The target is an HPr domain-containing protein from Lachnospiraceae.

Target sequence: MDGKCFHERREGKVEPIRVLFQSMEDCQRFVLAVENYPFNIDLRSGRHVIDGKSMLGILGFGLHRVLDLRLHTDDRKLAEEVLSKIEFCICRENMNIAI

Starting minibinder sequence: SVEEGKELILEIGKVMFNLDIAVNELRKLYPNSDEIQSLLDEIDEKRKEIDKAAMKIFDAIKKQ

Backbone model:
């Protein structure tokens, strides 16, 4: 169960992939982009984990909260394809301005 | 109105979230029962069907 998970790397570090949904339309767009991929996708907040292919599950978490994304695949090509499709909701840490 | 319809879809999402919590608690209570785990998997499959229906309802609401 702790098997294949895609990890994004930056400067040799494993980077968490974070997403933010600002509307129900964003949630729907995300689900439509990922629902037909053959691997599991999790969205996590604290101890709660939901199926990233479930629009109702995402809505149950609530909008406007940053979630941790897990792609359960070791196929880098497929993982990068997914990340490209969901770029609209990916959060990147802004270290330069806040510090 | 469209906004009332969207709010009701959100309420359905909250109900499904609570169902997921209860399913997960049942999995923890009976981790070694293959029968219970299989039945809980069936519940998860039905939740997927409800999810797809909700997306279609959401699309229909947006056209109003």
């Amino acid at each position: 169960m702790d098997g294949k998970c895609f990890h994004e790397r930056r400067e040799g570090k494993v980077e968490p992939i974070r997403v933010l949904f600002q509307s129900m339309e964003d949630c729907q767009r995300f689900v439509l982009a990922v629902e037909n991929y053959p691997f599991n996708i999790d969205l996590r907040s604290g101890r709660h984990v939901i199926d990233g292919k479930s629009m109702l599950g995402i809505l149950g978490f609530g909008l406007h909260r940053v979630l941790d994304l897990r792609l359960h695949t070791d196929d880098r090509k497929l993982a990068e394809e997914v990340l490209s499709k969901i770029e609209f909701c990916i959060c990147r840490e802004n270290m330069n301005i806040a510090i | 109105s469209v906004e009332e319809g969207k709010e009701l879809i959100l309420e359905i999402g909250k109900v499904m979230f609570n169902l997921d919590i209860a399913v997960n608690e049942l999995r923890k209570l009976y981790p070694n029962s293959d029968e219970i785990q299989s039945l809980l998997d069936e519940i998860d499959e039905k939740r997927k069907e409800i999810d797809k229906a909700a997306m279609k309802i959401f699309d229909a609401i947006k056209k109003q």

All structures and binding outcomes here are computed predictions, not experimental measurements.

## Mutant 1: p.Asp51Trp

With p.Asp51Trp, predicted binding deteriorates sharply from the starting design, the first baseline. Binder Asp51, on helix 2, hydrogen-bonds to target Ser54 and the backbone of target Met55 and Leu56. The mutant cannot be placed reliably, probably because a bulky indole cannot reproduce those bonds.

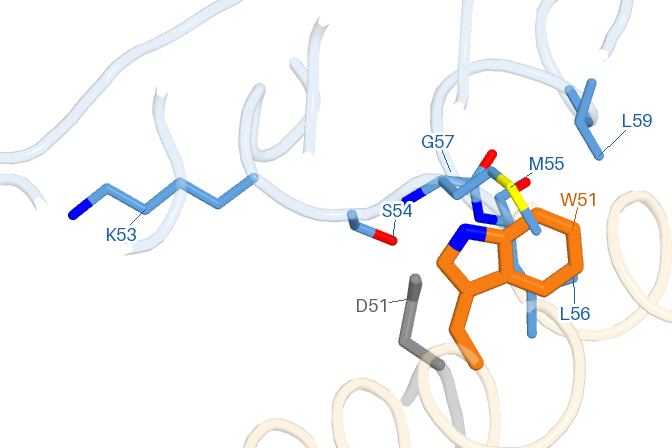
p.Asp51Trp laid onto the baseline pose, with the old side chain gray, the new one orange, and target residues including Ser54, Met55 and Leu56 blue. These views use one predicted model apiece and draw its polar contacts as dashes; the text counts only contacts that most of the models share.

## Mutant 2: p.Phe58Arg

The mutation p.Phe58Arg is predicted to be highly unfavorable for binding. On helix 2, Phe58 rests against target Met24, Glu25 and Gln28, whereas arginine yields no dependable binding mode. A flat, nonpolar face appears to matter more here than a charge complementary to Glu25.

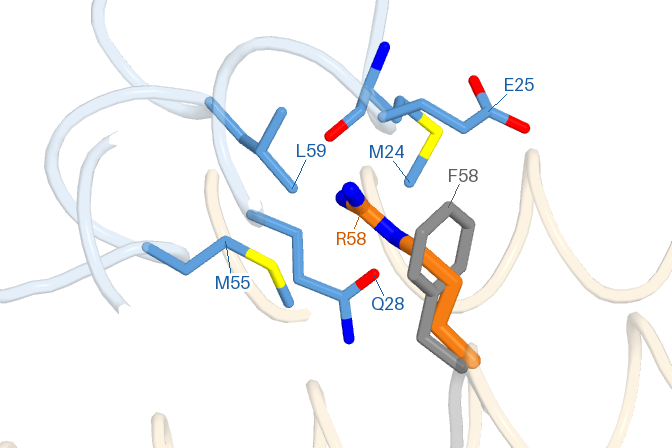
p.Phe58Arg superimposed on the baseline pose, near target Met24, Glu25 and Gln28.

## Mutant 3: p.Asp59Ser

When p.Asp59Ser is modeled, the complex is essentially unaffected, and the baseline stands. Serine retains the hydrogen bond from this helix 2 position to target Gln28, so the negative charge seems dispensable.

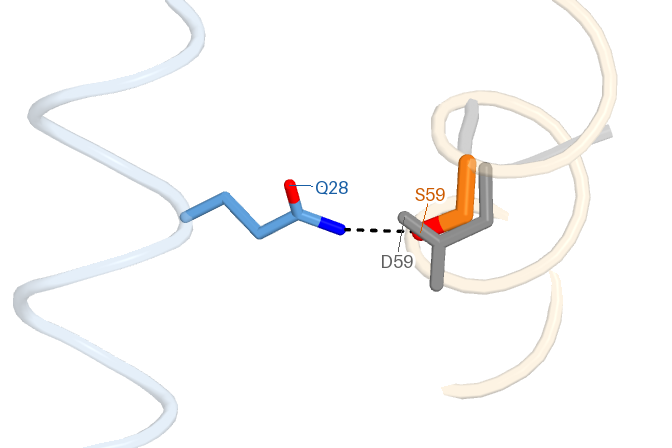
p.Asp59Ser beside target Gln28.

## Mutant 4: p.Ile12Leu

The modeled complex suggests that p.Ile12Leu tightens binding, and this mutant becomes the baseline. Ile12, on helix 1, lies against target Leu56, which leucine only grazes. Binder Asp51 also loses its packing against Leu56, so the contacts do not explain the gain.

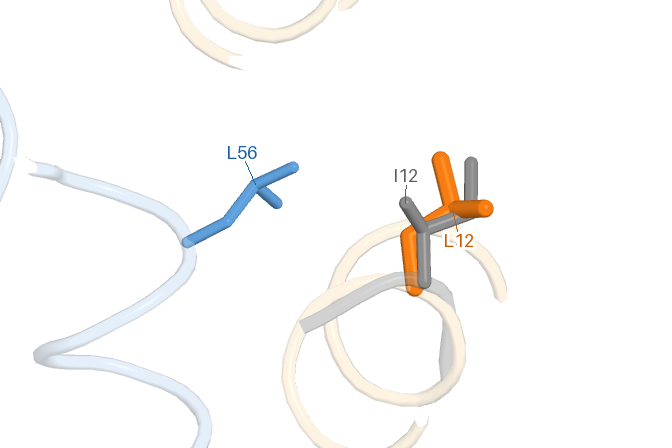
p.Ile12Leu beside target Leu56.

## Mutant 5: p.Ile9Gln

By the model's reckoning, the p.Ile9Gln mutant is a much weaker binder than the baseline. Both side chains reach from helix 1 to target Met24, and binder Phe17 even gains contact with target His48. The likely cost is a polar amide pressed against a nonpolar surface.

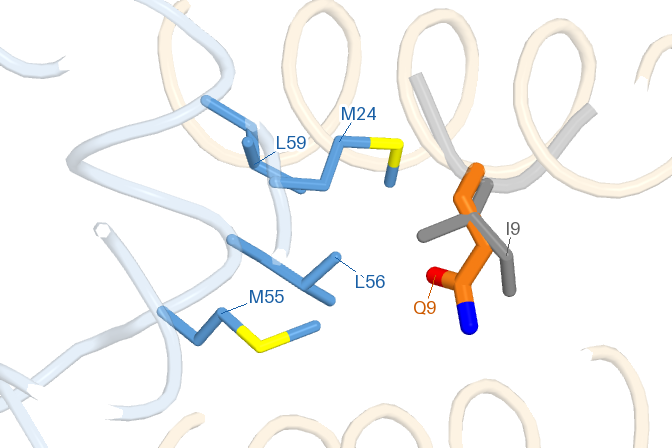
p.Ile9Gln among target Met24, Met55, Leu56 and Leu59.

## Mutant 6: p.Phe17Met

For p.Phe17Met, predicted binding stays about the same, and phenylalanine is kept. Methionine preserves the helix 1 contacts with target Gly60 and Phe61 and adds target His48, while binder Leu12 settles against target Leu56. An aromatic ring seems optional here.

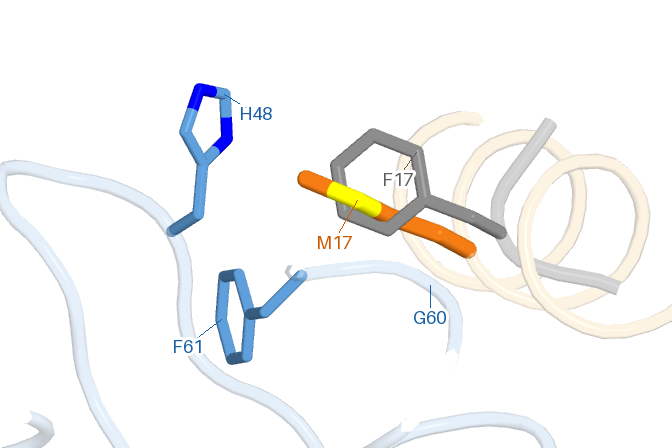
p.Phe17Met with target His48, Gly60 and Phe61.

## Mutant 7: p.Asp51Leu

The mutation p.Asp51Leu is computed to be very unfavorable for binding, and no convincing complex emerges. Leucine is close to aspartate in shape but cannot hydrogen-bond to target Ser54 or the adjoining backbone. This suggests that the position needs polar acceptors, and that bulk alone does not explain the tryptophan result.

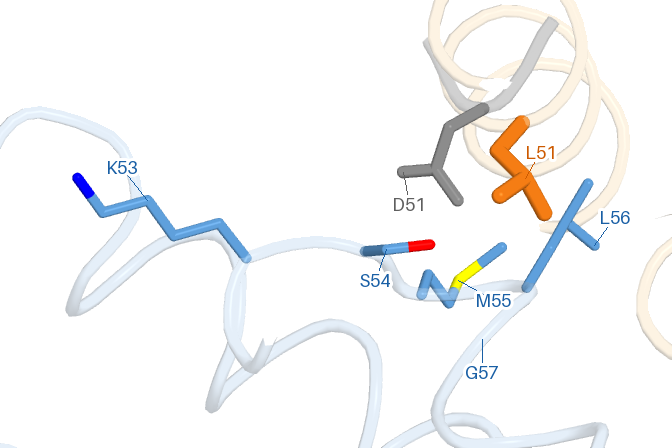
p.Asp51Leu laid onto the baseline pose, near target Ser54, Met55 and Leu56.

## Mutant 8: p.Asp51Glu

When p.Asp51Glu is modeled, the complex is destabilized, though less severely than with tryptophan or leucine. Glutamate keeps the hydrogen bonds to target Ser54 and the backbone of target Met55 and Leu56, and both it and binder Leu12 gain packing against Leu56. The carboxylate appears suitable, but the extra methylene may strain the fit.

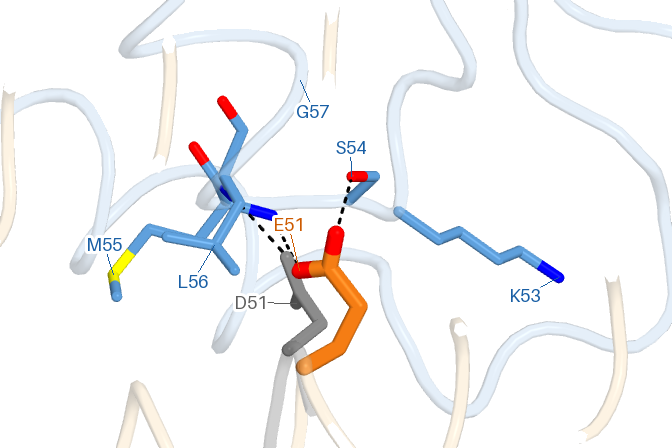
p.Asp51Glu with target Ser54, Met55 and Leu56.

## Mutant 9: p.Met55Val

The modeled complex suggests that p.Met55Val loosens binding. From helix 2, binder Met55 spans target Val31, Leu32 and Met55, while valine reaches only the last. Shortening it probably leaves part of this hydrophobic patch uncovered, and new packing of binder Leu12 against target Leu56 does not compensate.

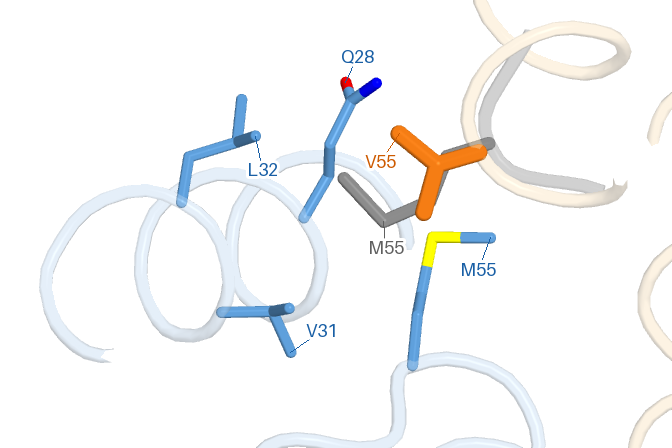
p.Met55Val facing target Gln28, Val31, Leu32 and Met55.

## Mutant 10: p.Phe58Ser

By the model's reckoning, the p.Phe58Ser mutant binds far more weakly than the baseline. Serine hydrogen-bonds to target Gln28 but gives up the ring's packing across target Met24, Glu25, Gln28 and Met55. As with arginine, the loss of a broad nonpolar surface is the likely cause.

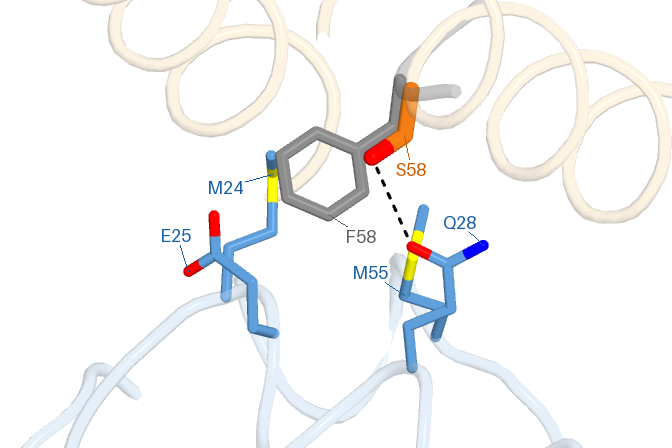
p.Phe58Ser with target Met24, Glu25, Gln28 and Met55.

## Mutant 11: p.Lys62Arg

For p.Lys62Arg, binding is expected to remain much the same, so lysine stays. Near the end of helix 2, either residue hydrogen-bonds to target Gln28. Arginine adds contact with target Glu25, and binder Asp51 regains packing against target Leu56, without evident benefit.

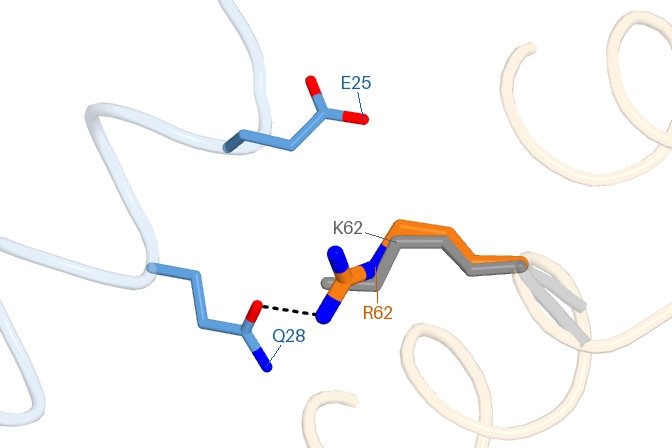
p.Lys62Arg near target Glu25 and Gln28.

## Mutant 12: p.Asp59Ser

On the baseline carrying Leu12, p.Asp59Ser is again predicted to be neutral and is not adopted. The hydrogen bond to target Gln28 survives, which may explain the tolerance, and binder Asp51 recovers its packing against target Leu56.

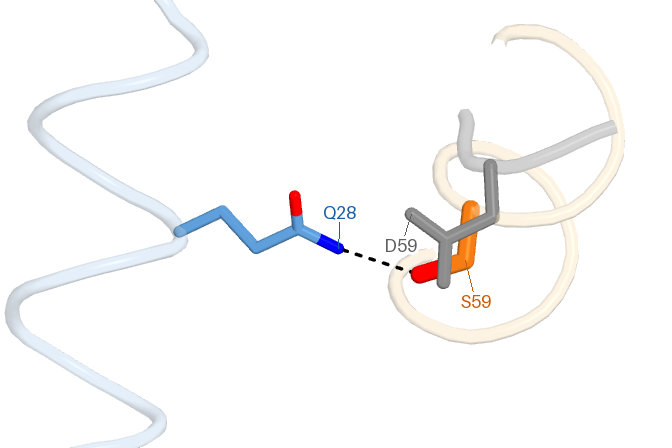
p.Asp59Ser next to target Gln28.

## Mutant 13: p.Ile21Gln

When p.Ile21Gln is modeled, the complex is stabilized, and the mutation joins the baseline. Ile21, on helix 1, has no consistent target contact, whereas glutamine hydrogen-bonds to the backbone of target Val49, in a strand. Binder Phe17 also gains contact with target His48 and Ile50. The amide plausibly fastens the helix to an available backbone group.

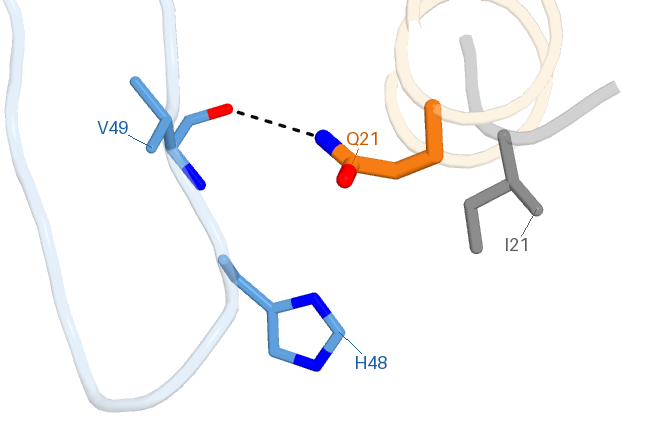
p.Ile21Gln beside target His48 and Val49.

## Mutant 14: p.Asp20Gln

The modeled complex suggests that p.Asp20Gln tightens binding, and it is carried forward. On helix 1, Asp20 only brushes target Val49. Glutamine lies against target Ile50 and hydrogen-bonds to target Ser54 and the backbone of target Asp51.

Nearby, binder Gln21 meets target His48, binder Asn24 bonds to the backbone of target Val49, and binder Arg47 packs against target Asp51. The gain may reflect both this wider network and the removal of a negative charge near a target carboxylate.

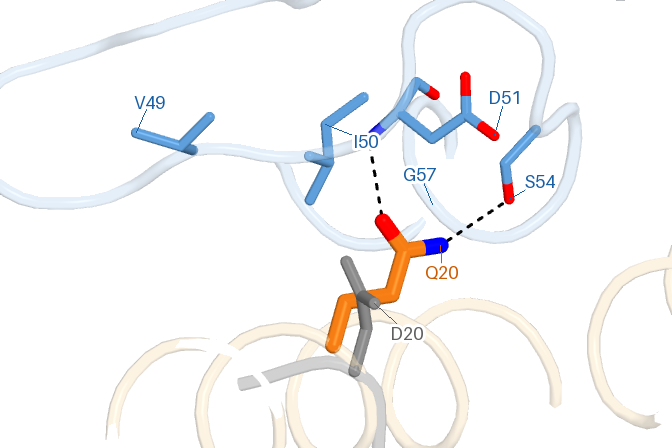
p.Asp20Gln with target Val49, Ile50, Asp51 and Ser54.

## Mutant 15: p.Arg47Trp

By the model's reckoning, p.Arg47Trp makes a far weaker binder than the baseline. Binder Arg47, on helix 2, forms a salt bridge with target Asp51. Tryptophan instead leans on target Ser54 and Leu56, while binder Gln20 loses its hydrogen bonds and binder Leu10 loses contact with target Met24. The large ring seems to disrupt the polar network as well as removing the charge pair.

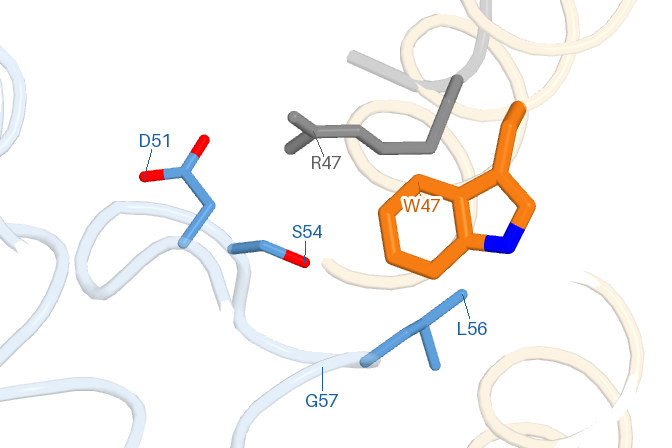
p.Arg47Trp near target Asp51, Ser54 and Leu56.

## Mutant 16: p.Gln21Asn

For p.Gln21Asn, predicted binding is about unchanged, and glutamine remains. Asparagine still touches target His48 and hydrogen-bonds to it in place of the backbone of target Val49. One polar contact apparently substitutes for the other.

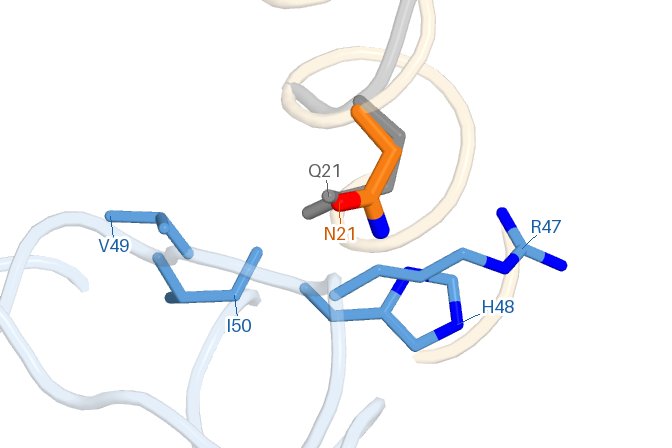
p.Gln21Asn alongside target His48, Val49 and Ile50.

## Mutant 17: p.Gln20Arg

The mutation p.Gln20Arg is predicted to be strongly unfavorable for binding. Arginine trades glutamine's contacts with target Ile50, Asp51 and Ser54 for a hydrogen bond to the backbone of target Val49. Binder Gln21 and Asn24 lose their own bonds to that backbone, and Gln21 leaves target His48, so the longer side chain appears to displace its neighbors.

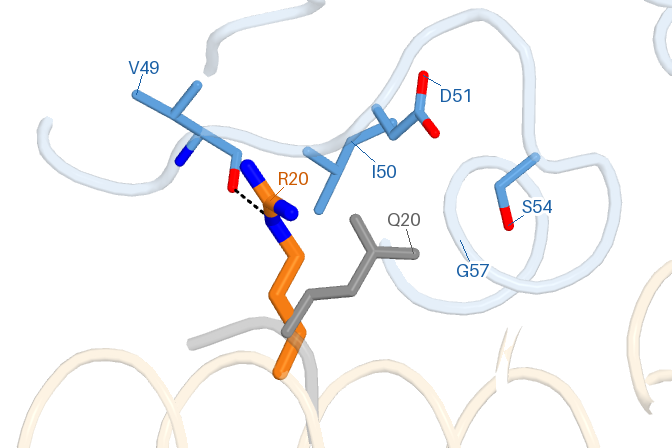
p.Gln20Arg with target Val49, Ile50, Asp51 and Ser54.

## Mutant 18: p.Lys48Gly

When p.Lys48Gly is modeled, the complex is largely unaffected, and the baseline is retained. Lys48, on helix 2, only skims target Asp51, and glycine makes no lasting contact, so there is probably little to lose at the interface.

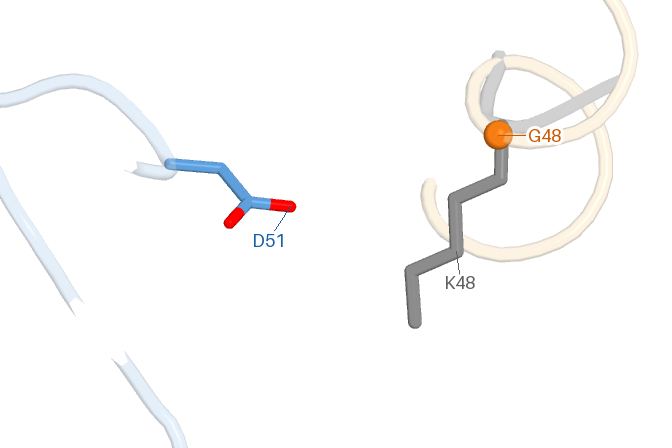
p.Lys48Gly near target Asp51.

## Mutant 19: p.Asp59Lys

The modeled complex suggests that p.Asp59Lys leaves binding much as it is, and aspartate is kept. The hydrogen bond to target Gln28 fades to a glancing contact, while binder Lys62 gains contact with target Glu25. Together with the serine mutants, this implies that neither the charge nor the bond is essential.

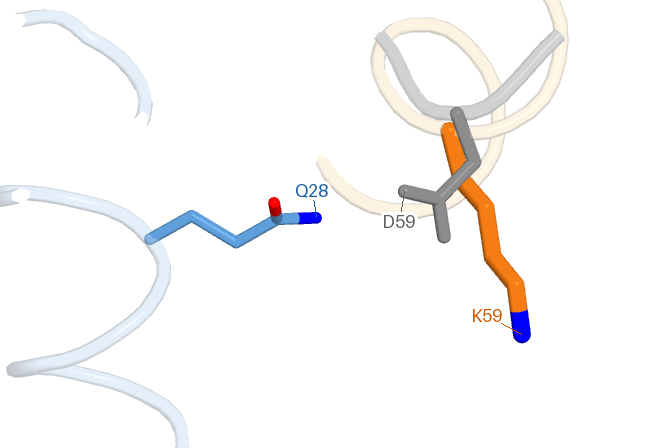
p.Asp59Lys beside target Gln28.

## What the target wants from a binder

The best design is mutant 14, which carries p.Ile12Leu, p.Asp20Gln and p.Ile21Gln. It is predicted to bind far better than the starting design, with a confidently modeled interface.

Final sequence: SVEEGKELILELGKVMFNLQQAVNELRKLYPNSDEIQSLLDEIDEKRKEIDKAAMKIFDAIKKQ

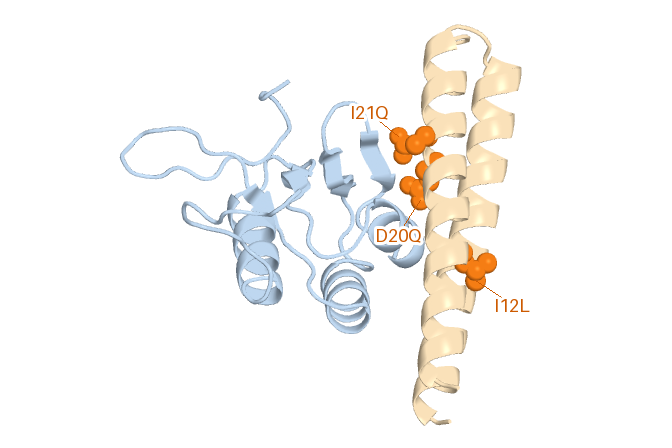
The whole final complex, with the target pale blue, the binder pale orange, and the side chains of binder Leu12, Gln20 and Gln21 as orange spheres.

The predictions favor a closely fitted polar network. Binder position 51 does best with aspartate, bonded to target Ser54 and the backbone just after it. Binder Gln20 and an amide at position 21 engage the target strand from His48 to Asp51, and binder Arg47 supplies a positive partner for target Asp51.

They also favor broad nonpolar cover on the target's helices: binder Phe58 and Ile9 against target Met24, and a long hydrophobic residue at binder position 55 reaching target Val31 and Leu32. Leucine is preferred to isoleucine at binder position 12, for reasons that are unclear. Elsewhere on the binder, position 17 accepts phenylalanine or methionine, position 62 accepts lysine or arginine, and positions 48 and 59 tolerate the changes tried.

The binder changes that the predictions argue against are longer or nonpolar residues at 51, polar residues at 9 or 58, a short side chain at 55, tryptophan at 47, and either aspartate or arginine at 20.